The target is a MADF domain-containing protein from Photinus pyralis: MAVKRWTEAQTLKFVELYEDAECLWNFRHALYKNKDARDTASRNLINQMNLPNFDNNDLKNKIKNIRSTYVQEVNKIKRAIKSGMSPDESYVSHLPWFNTAHRFLKEVVNTREHFSNHKSVSECKRGKRKSKC

The starting design is an 85-residue minibinder: SLLEVMERYLEEIEKSGNKKLTRNFKRYKDFVKRKKEKGESFSKKEAKRLYSFMQILQIFFESRGNEEAARHFARYADKLLELIQ

The predicted pose of the binder on its target:
């Protein structure tokens, strides 16, 4: 079942709850790979949204939509910076939840790109001499 | 204040070599200064434009590794968003 269009207030509430569910987005979180913790966090988030017929599949789809929309917005801003066009001329987008999402999703986007490029570096023992993790 | 933060980071903006960003930064800084001197509030249109520019500055300074500047501009973006609704 497709998620019905949300109000901006509902979307902001969702992003705030998603930020609080750290094991669902922070790969550095101790419980990130813990299925029971993730299932519990998902259930809590769904319950707190208190929406009819909003299930785990809808949650997964909404997370994807939020992340995709966030990435698109960041890319628009970066293009505006690089092209030298002022925000008055080319960029007029106001996502009320952008800064809430940016607080934690910027690390996810950078981390995905970083890990995709740096997986072999970690395995090549760069941290062996200096890392104290 | 926003004016003090903008004055503090003007030199780094200038050193970036991005001439259009530098021009717009100075325009917005002068605008903010004028509003403060006159004791005027931002209109919704003014707040929307300033908010968009704060987002640009936030992302710009993050890309340069200046997290302190980025946090300042993110904070002011949040305050401006309250004025927009």
């Amino acid at each position: 079942m497709a998620v019905k269009r949300w109000t901006e207030a509902q979307t902001l509430k969702f992003v705030e709850l998603y930020e609080d569910a750290e094991c669902l987005w922070n790969f550095r979180h101790a419980l990130y790979k813990n299925k029971d913790a993730r299932d519990t966090a998902s259930r809590n988030l769904i319950n707190q949204m208190n929406l009819p017929n909003f299930d785990n599949n809808d949650l997964k789809n909404k997370i994807k939509n939020i992340r995709s929309t966030y990435v698109q917005e960041v890319n628009k801003i970066k293009r505006a910076i690089k092209s030298g066009m002022s925000p008055d001329e080319s960029y007029v987008s106001h996502l009320p939840w952008f800064n809430t999402a940016h607080r934690f999703l910027k690390e996810v986007v950078n981390t995905r790109e970083h890990f995709s490029n740096h997986k072999s570096v970690s395995e090549c023992k760069r941290g062996k001499r200096k890392s104290k993790c | 204040s926003l004016l003090e933060v903008m004055e503090r980071y003007l030199e780094e903006i200038e050193k970036s070599g991005n001439k259009k960003l530098t021009r717009n930064f100075k325009r917005y800084k002068d605008f903010v200064k004028r509003k403060k001197e006159k004791g005027e509030s931002f209109s919704k249109k003014e707040a929307k434009r300033l908010y968009s520019f704060m987002q640009i500055l936030q992302i710009f300074f993050e890309s340069r590794g200046n997290e302190e500047a980025a946090r300042h501009f993110a904070r002011y973006a949040d305050k401006l968003l309250e004025l927009i609704q």

The site combines target helices, bearing Ile77, Ile81, Phe98, Asn99, His102, Arg103 and Lys106, with loops spanning Gly84 to Glu89 and Ser93 to Pro96. All structures here are computed, so every effect on binding is a prediction, not a measurement. Each candidate edits binder residues in the parent, the best design so far.

Q: What follows from methionine in place of Ser52 and leucine in place of Phe60, both in helix 3?

A: The candidate is predicted to bind more weakly, so the parent stays. Met52 reaches the target's Pro87 and Ser93 but gives up serine's hydrogen bond to His94, while Leu60 still meets target Ile81. Either edit could be responsible.

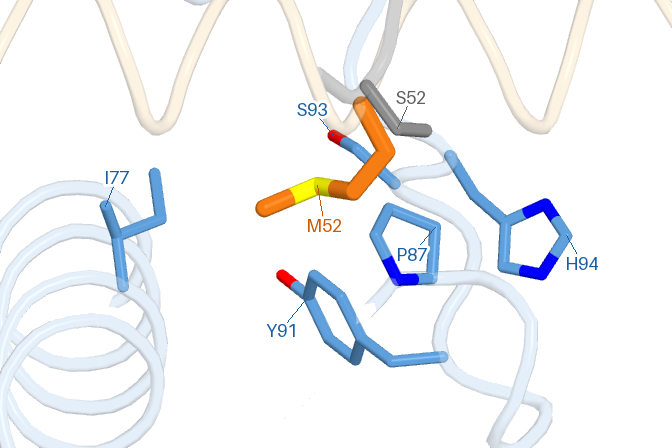
Methionine (orange) in place of Ser52 (gray), with target Pro87, Tyr91 and His94 (blue). In every panel, a dashed line is a polar contact in that particular model; the description keeps to bonds found in a majority of the models.

Q: What about arginine in place of Glu67, in helix 4?

A: Predicted affinity is essentially unchanged, and the edit is not kept. The salt bridge to target Lys106 disappears, suggesting that this particular pairing is dispensable.

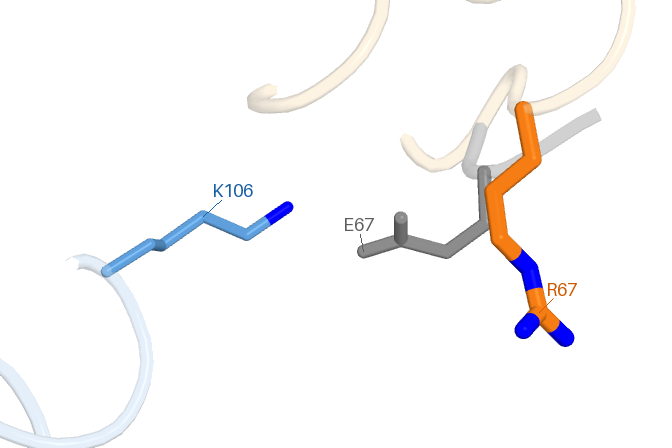
Arginine in place of Glu67, with target Lys106.

Q: How does isoleucine in place of Phe60 fare?

A: The modelled interface deteriorates, and Phe60 stays. Both side chains touch target Ile81, but binder Asn18 loses its hydrogen bond to that residue's backbone. The broad ring may support this region better than a smaller aliphatic group.

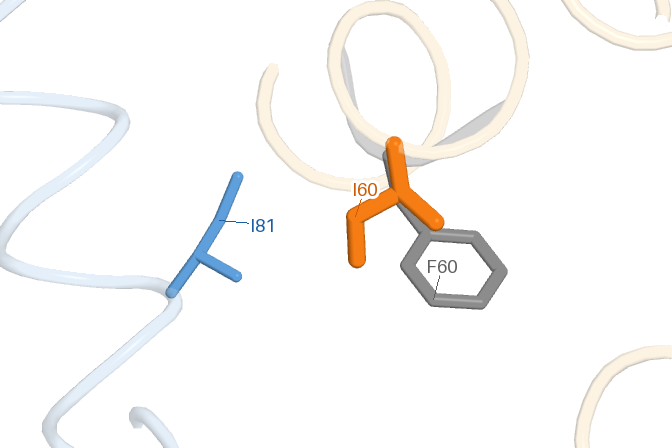
Isoleucine in place of Phe60, with target Ile81.

Q: What does serine in place of Ala74 do in helix 4?

A: It is expected to enhance affinity, and this candidate becomes the parent. The backbone hydrogen bond to target Asn99 persists, and serine's hydroxyl now bonds to that residue too, a plausible source of the gain. Binder Asn24 also bonds to the backbone of target Gly84.

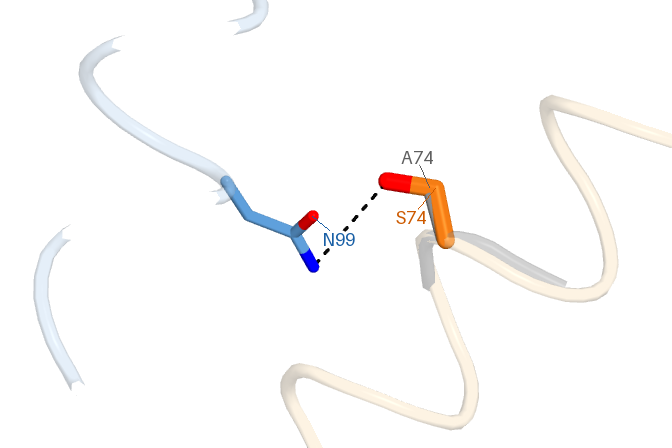
Serine in place of Ala74, with target Asn99.

Q: And glutamine in place of Lys20, in helix 2, with leucine in place of Phe53?

A: Modelled binding stays about level, and neither edit is retained. Gln20 rests against target Gly84 as lysine does, whereas Leu53 only grazes target Pro87, which phenylalanine contacts more fully. Both changes seem tolerated, unless their effects cancel.

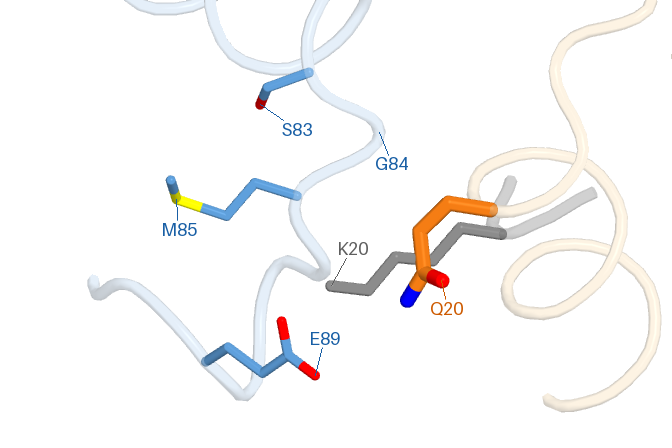
Glutamine in place of Lys20, with target Ser83, Gly84 and Met85.

Q: What comes of proline in place of Glu62, in helix 3, and lysine in place of Asp78, in helix 4?

A: The candidate is predicted to bind far more weakly and is discarded. Proline, a poor helix former, loses glutamate's hydrogen bond to target His102 and salt bridge to Lys106. Lys78 trades a hydrogen bond with target Asn99 for a position near the like-charged Arg103. Both changes look unfavorable, but their costs cannot be separated.

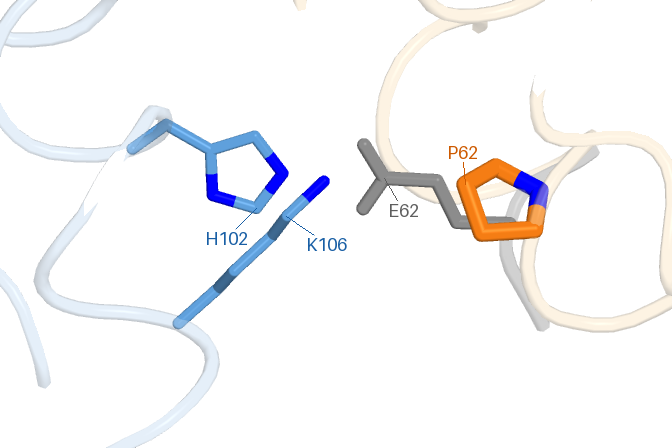
Proline in place of Glu62, with target His102 and Lys106.

Q: What is the effect of phenylalanine in place of Leu81, in helix 4?

A: It is expected to reduce affinity, so leucine remains. Contact with target Pro96 survives, but binder Ser74 loses its side-chain bond to target Asn99. The bulkier ring may nudge the helix aside.

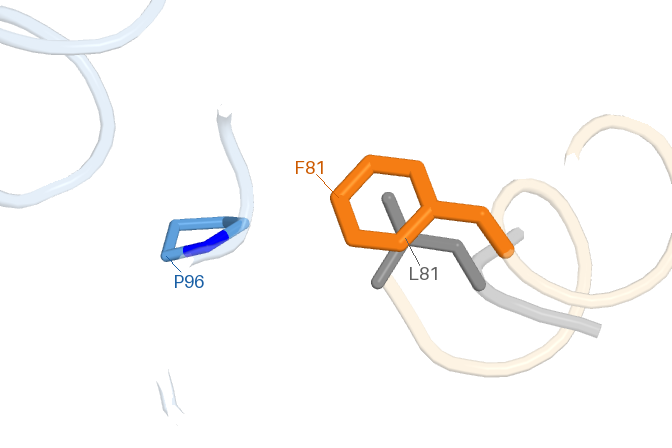
Phenylalanine in place of Leu81, with target Pro96.

Q: What happens with leucine in place of Gln55, in helix 3?

A: The modelled interface improves, giving a new parent. Glutamine lies against target Phe98, and leucine touches Ile77 as well. These nonpolar neighbors probably suit a hydrocarbon better than an amide. Binder Gln58 also gains a hydrogen bond to target Asn99.

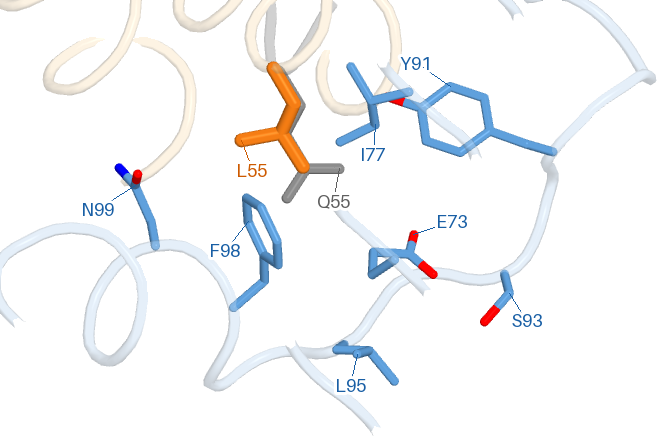
Leucine in place of Gln55, with target Ile77 and Phe98.

Q: What about lysine in place of Glu62 with asparagine in place of Ile84?

A: Predicted affinity falls sharply, and the parent stands. The binder adopts a different pose, with Lys62 against target Asn110 and the links to His102 and Lys106 gone. Charge reversal beside Lys106 is a likely cause, though the helix 4 edit could matter despite position 84 making no stable target contact in either form.

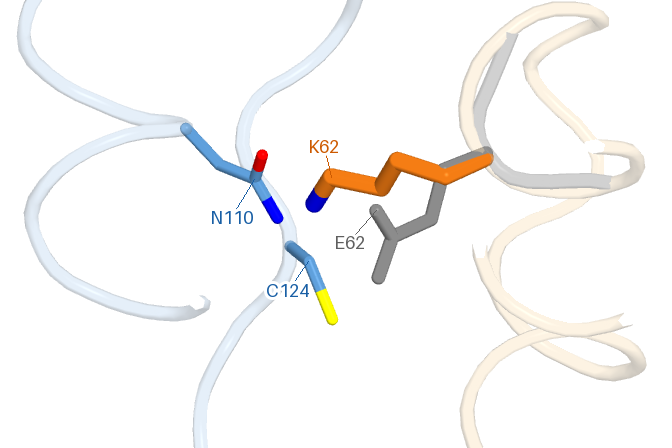
Lysine in place of Glu62, with the old binder overlaid on the new pose and target Asn110 and Cys124 drawn.

Q: How does the binder respond to lysine in place of Arg49, in helix 3, and valine in place of Leu81?

A: It is predicted to bind more tightly, and both edits carry forward. Arginine only brushes target Asp88, whereas lysine forms a salt bridge with it. Val81 keeps contact with target Pro96, and binder Tyr51 now engages that proline's backbone and Leu95. Some contacts with target Tyr91 and Asn99 lapse, and neither edit alone can claim the net gain.

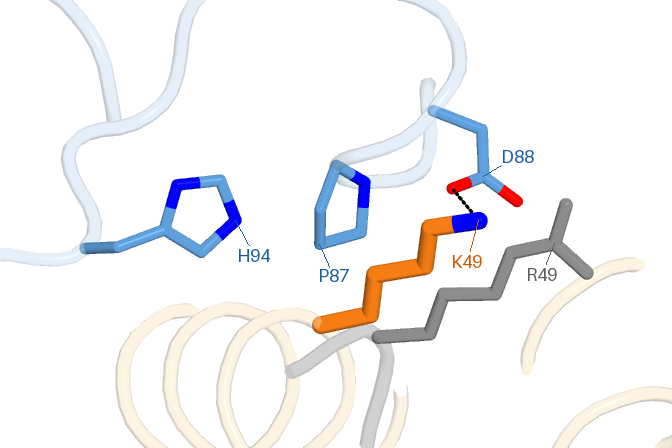
Lysine in place of Arg49, with target Pro87, Asp88 and His94.

Q: What follows from tyrosine in place of Arg27, in helix 2, and histidine in place of Ser52?

A: The pair is expected to reduce affinity and is dropped. Tyr27 forfeits arginine's hydrogen bond to target Ser86 and salt bridge to Asp88. His52 exchanges serine's bond to the target's Ser93 backbone for one to the Tyr91 backbone and touches Val92, apparently without compensating.

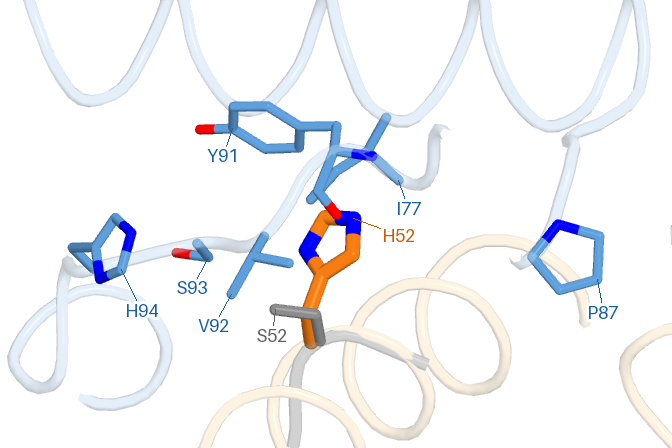
Histidine in place of Ser52, with target Tyr91, Val92 and Ser93.

Q: And aspartate in place of Asn18, in a loop, with isoleucine in place of Val81?

A: The modelled interface deteriorates badly, so neither is kept. Aspartate lacks asparagine's hydrogen-bond donor, and the bond to the backbone of target Ile81 is lost. The binder's new isoleucine still meets target Pro96, but binder Tyr51 lets go of Leu95 and Pro96. Both edits may contribute.

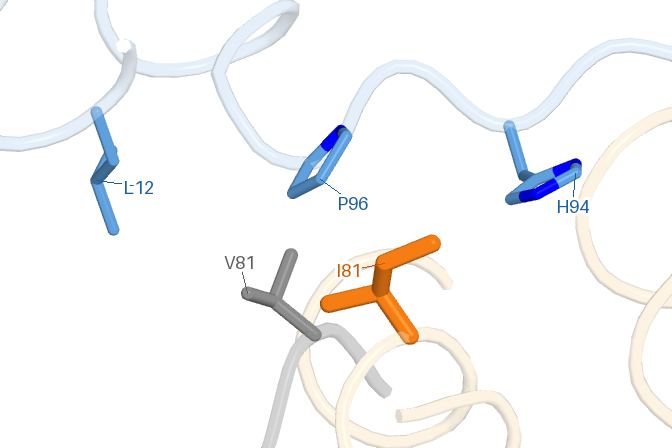
Isoleucine in place of Val81, with target Leu12, His94 and Pro96.

Q: What do methionine in place of Ile56 and isoleucine in place of Gln58 do in helix 3?

A: Together they are expected to enhance affinity, and the candidate takes over as parent. Met56 keeps target Pro87 and swaps Val92 for Ala80 and Ile81. Position 58 only skims target Asn99 and His102, before and after. Flexible methionine filling nonpolar space is a reasonable explanation, though it is not tested alone.

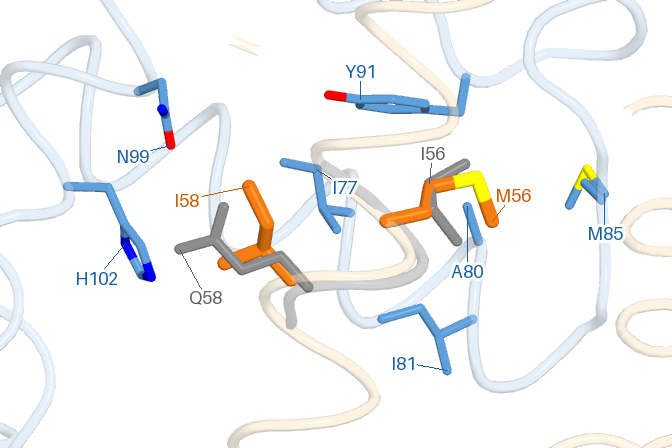
Methionine in place of Ile56 and isoleucine in place of Gln58, with target Ala80, Ile81, Asn99 and His102.

Q: How does tyrosine in place of Val81 fare?

A: Weaker binding is predicted, and valine stays. The ring touches target Pro96, but binder Tyr51 loses its packing against the target's His94 to Pro96 stretch. As with phenylalanine, bulk here seems to disturb neighboring contacts.

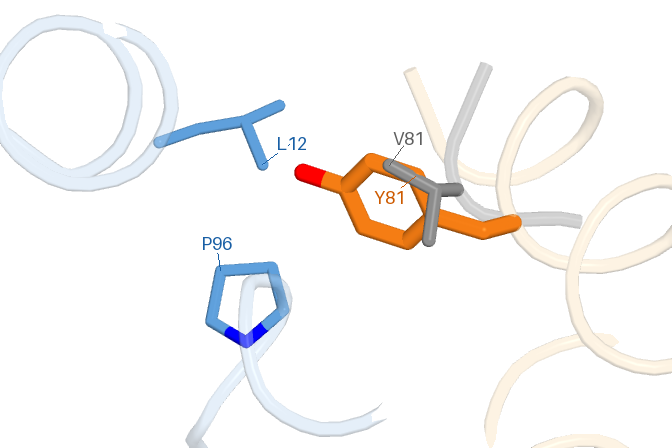
Tyrosine in place of Val81, with target Leu12 and Pro96.

Q: What about valine in place of Glu62?

A: The modelled interface deteriorates, leaving the parent as it is. Valine makes only glancing contact with target His102 and can form neither the hydrogen bond to it nor the salt bridge to Lys106. This lone edit supports a role for the carboxylate.

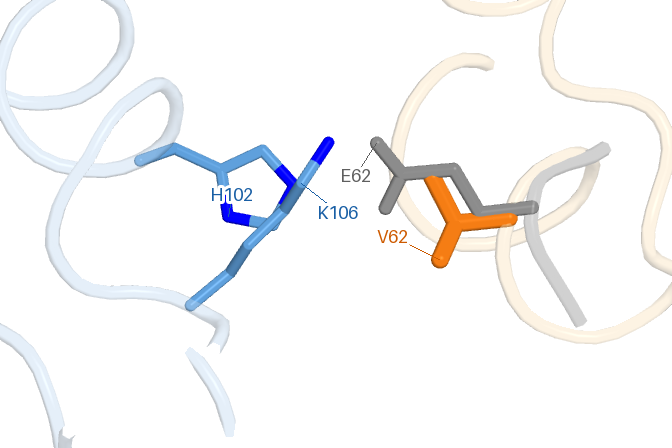
Valine in place of Glu62, with target His102 and Lys106.

Q: What is the effect of arginine in place of Asn24, in helix 2?

A: Predicted binding hardly shifts, and asparagine is retained. Arginine still contacts target Ser86, but the bond to the Gly84 backbone goes, as does binder Lys49's salt bridge to target Asp88. The contacts do not explain why these losses cost so little.

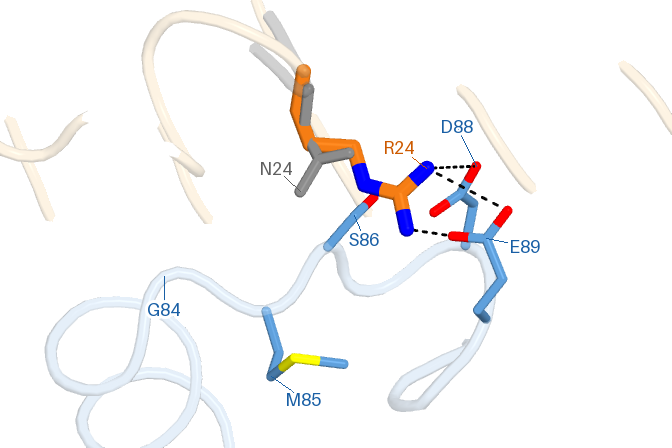
Arginine in place of Asn24, with target Gly84, Ser86 and Asp88.

Q: What comes of alanine in place of Leu55 and methionine in place of Glu62?

A: The pair is expected to reduce affinity greatly and is set aside. Ala55 keeps target Phe98 but loses Ile77 and Asn99. Met62 lies against target Lys106 without a salt bridge and abandons His102. Lost packing and lost polar bonds probably add up.

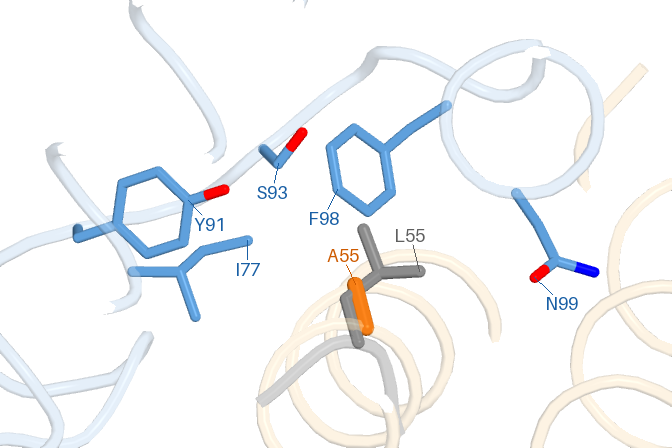
Alanine in place of Leu55, with target Ile77, Phe98 and Asn99.

The best design overall carries Lys49, Leu55, Met56, Ile58, Ser74 and Val81. Its modelled interface is confident, and it is predicted to bind far more tightly than the start: SLLEVMERYLEEIEKSGNKKLTRNFKRYKDFVKRKKEKGESFSKKEAKKLYSFMLMLIIFFESRGNEEAARHFSRYADKLVELIQ

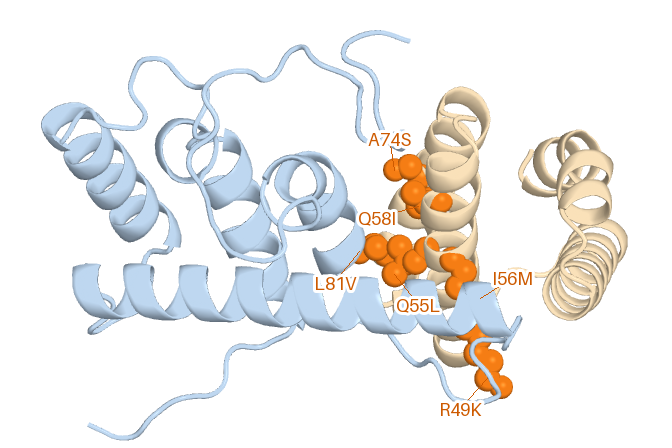
The final complex, with the target pale blue, the binder pale orange and side chains that differ from the start as orange spheres.

The predictions favor a nonpolar face on binder helix 3, with Leu55, Met56, Ile59 and Phe60 covering the target's Ile77, Ala80, Ile81, Pro87 and Phe98. Around it they favor matched polar groups: binder Glu62 for target His102 and Lys106, binder Ser74 and Asp78 for target Asn99 and Arg103, and binder Asn18 for the target's Ile81 backbone. Basic side chains at binder positions 27 and 49 complement target Asp88, while compact Val81 sits by target Pro96 and appears to leave room for binder Tyr51.

The predictions argue against aromatic rings at binder position 81, isoleucine at 60 and removal of the acid at 62. On weaker evidence from paired edits, they also discourage enlarging Ser52, shrinking Leu55, replacing Arg27, or putting an acid at 18 or a base at 78.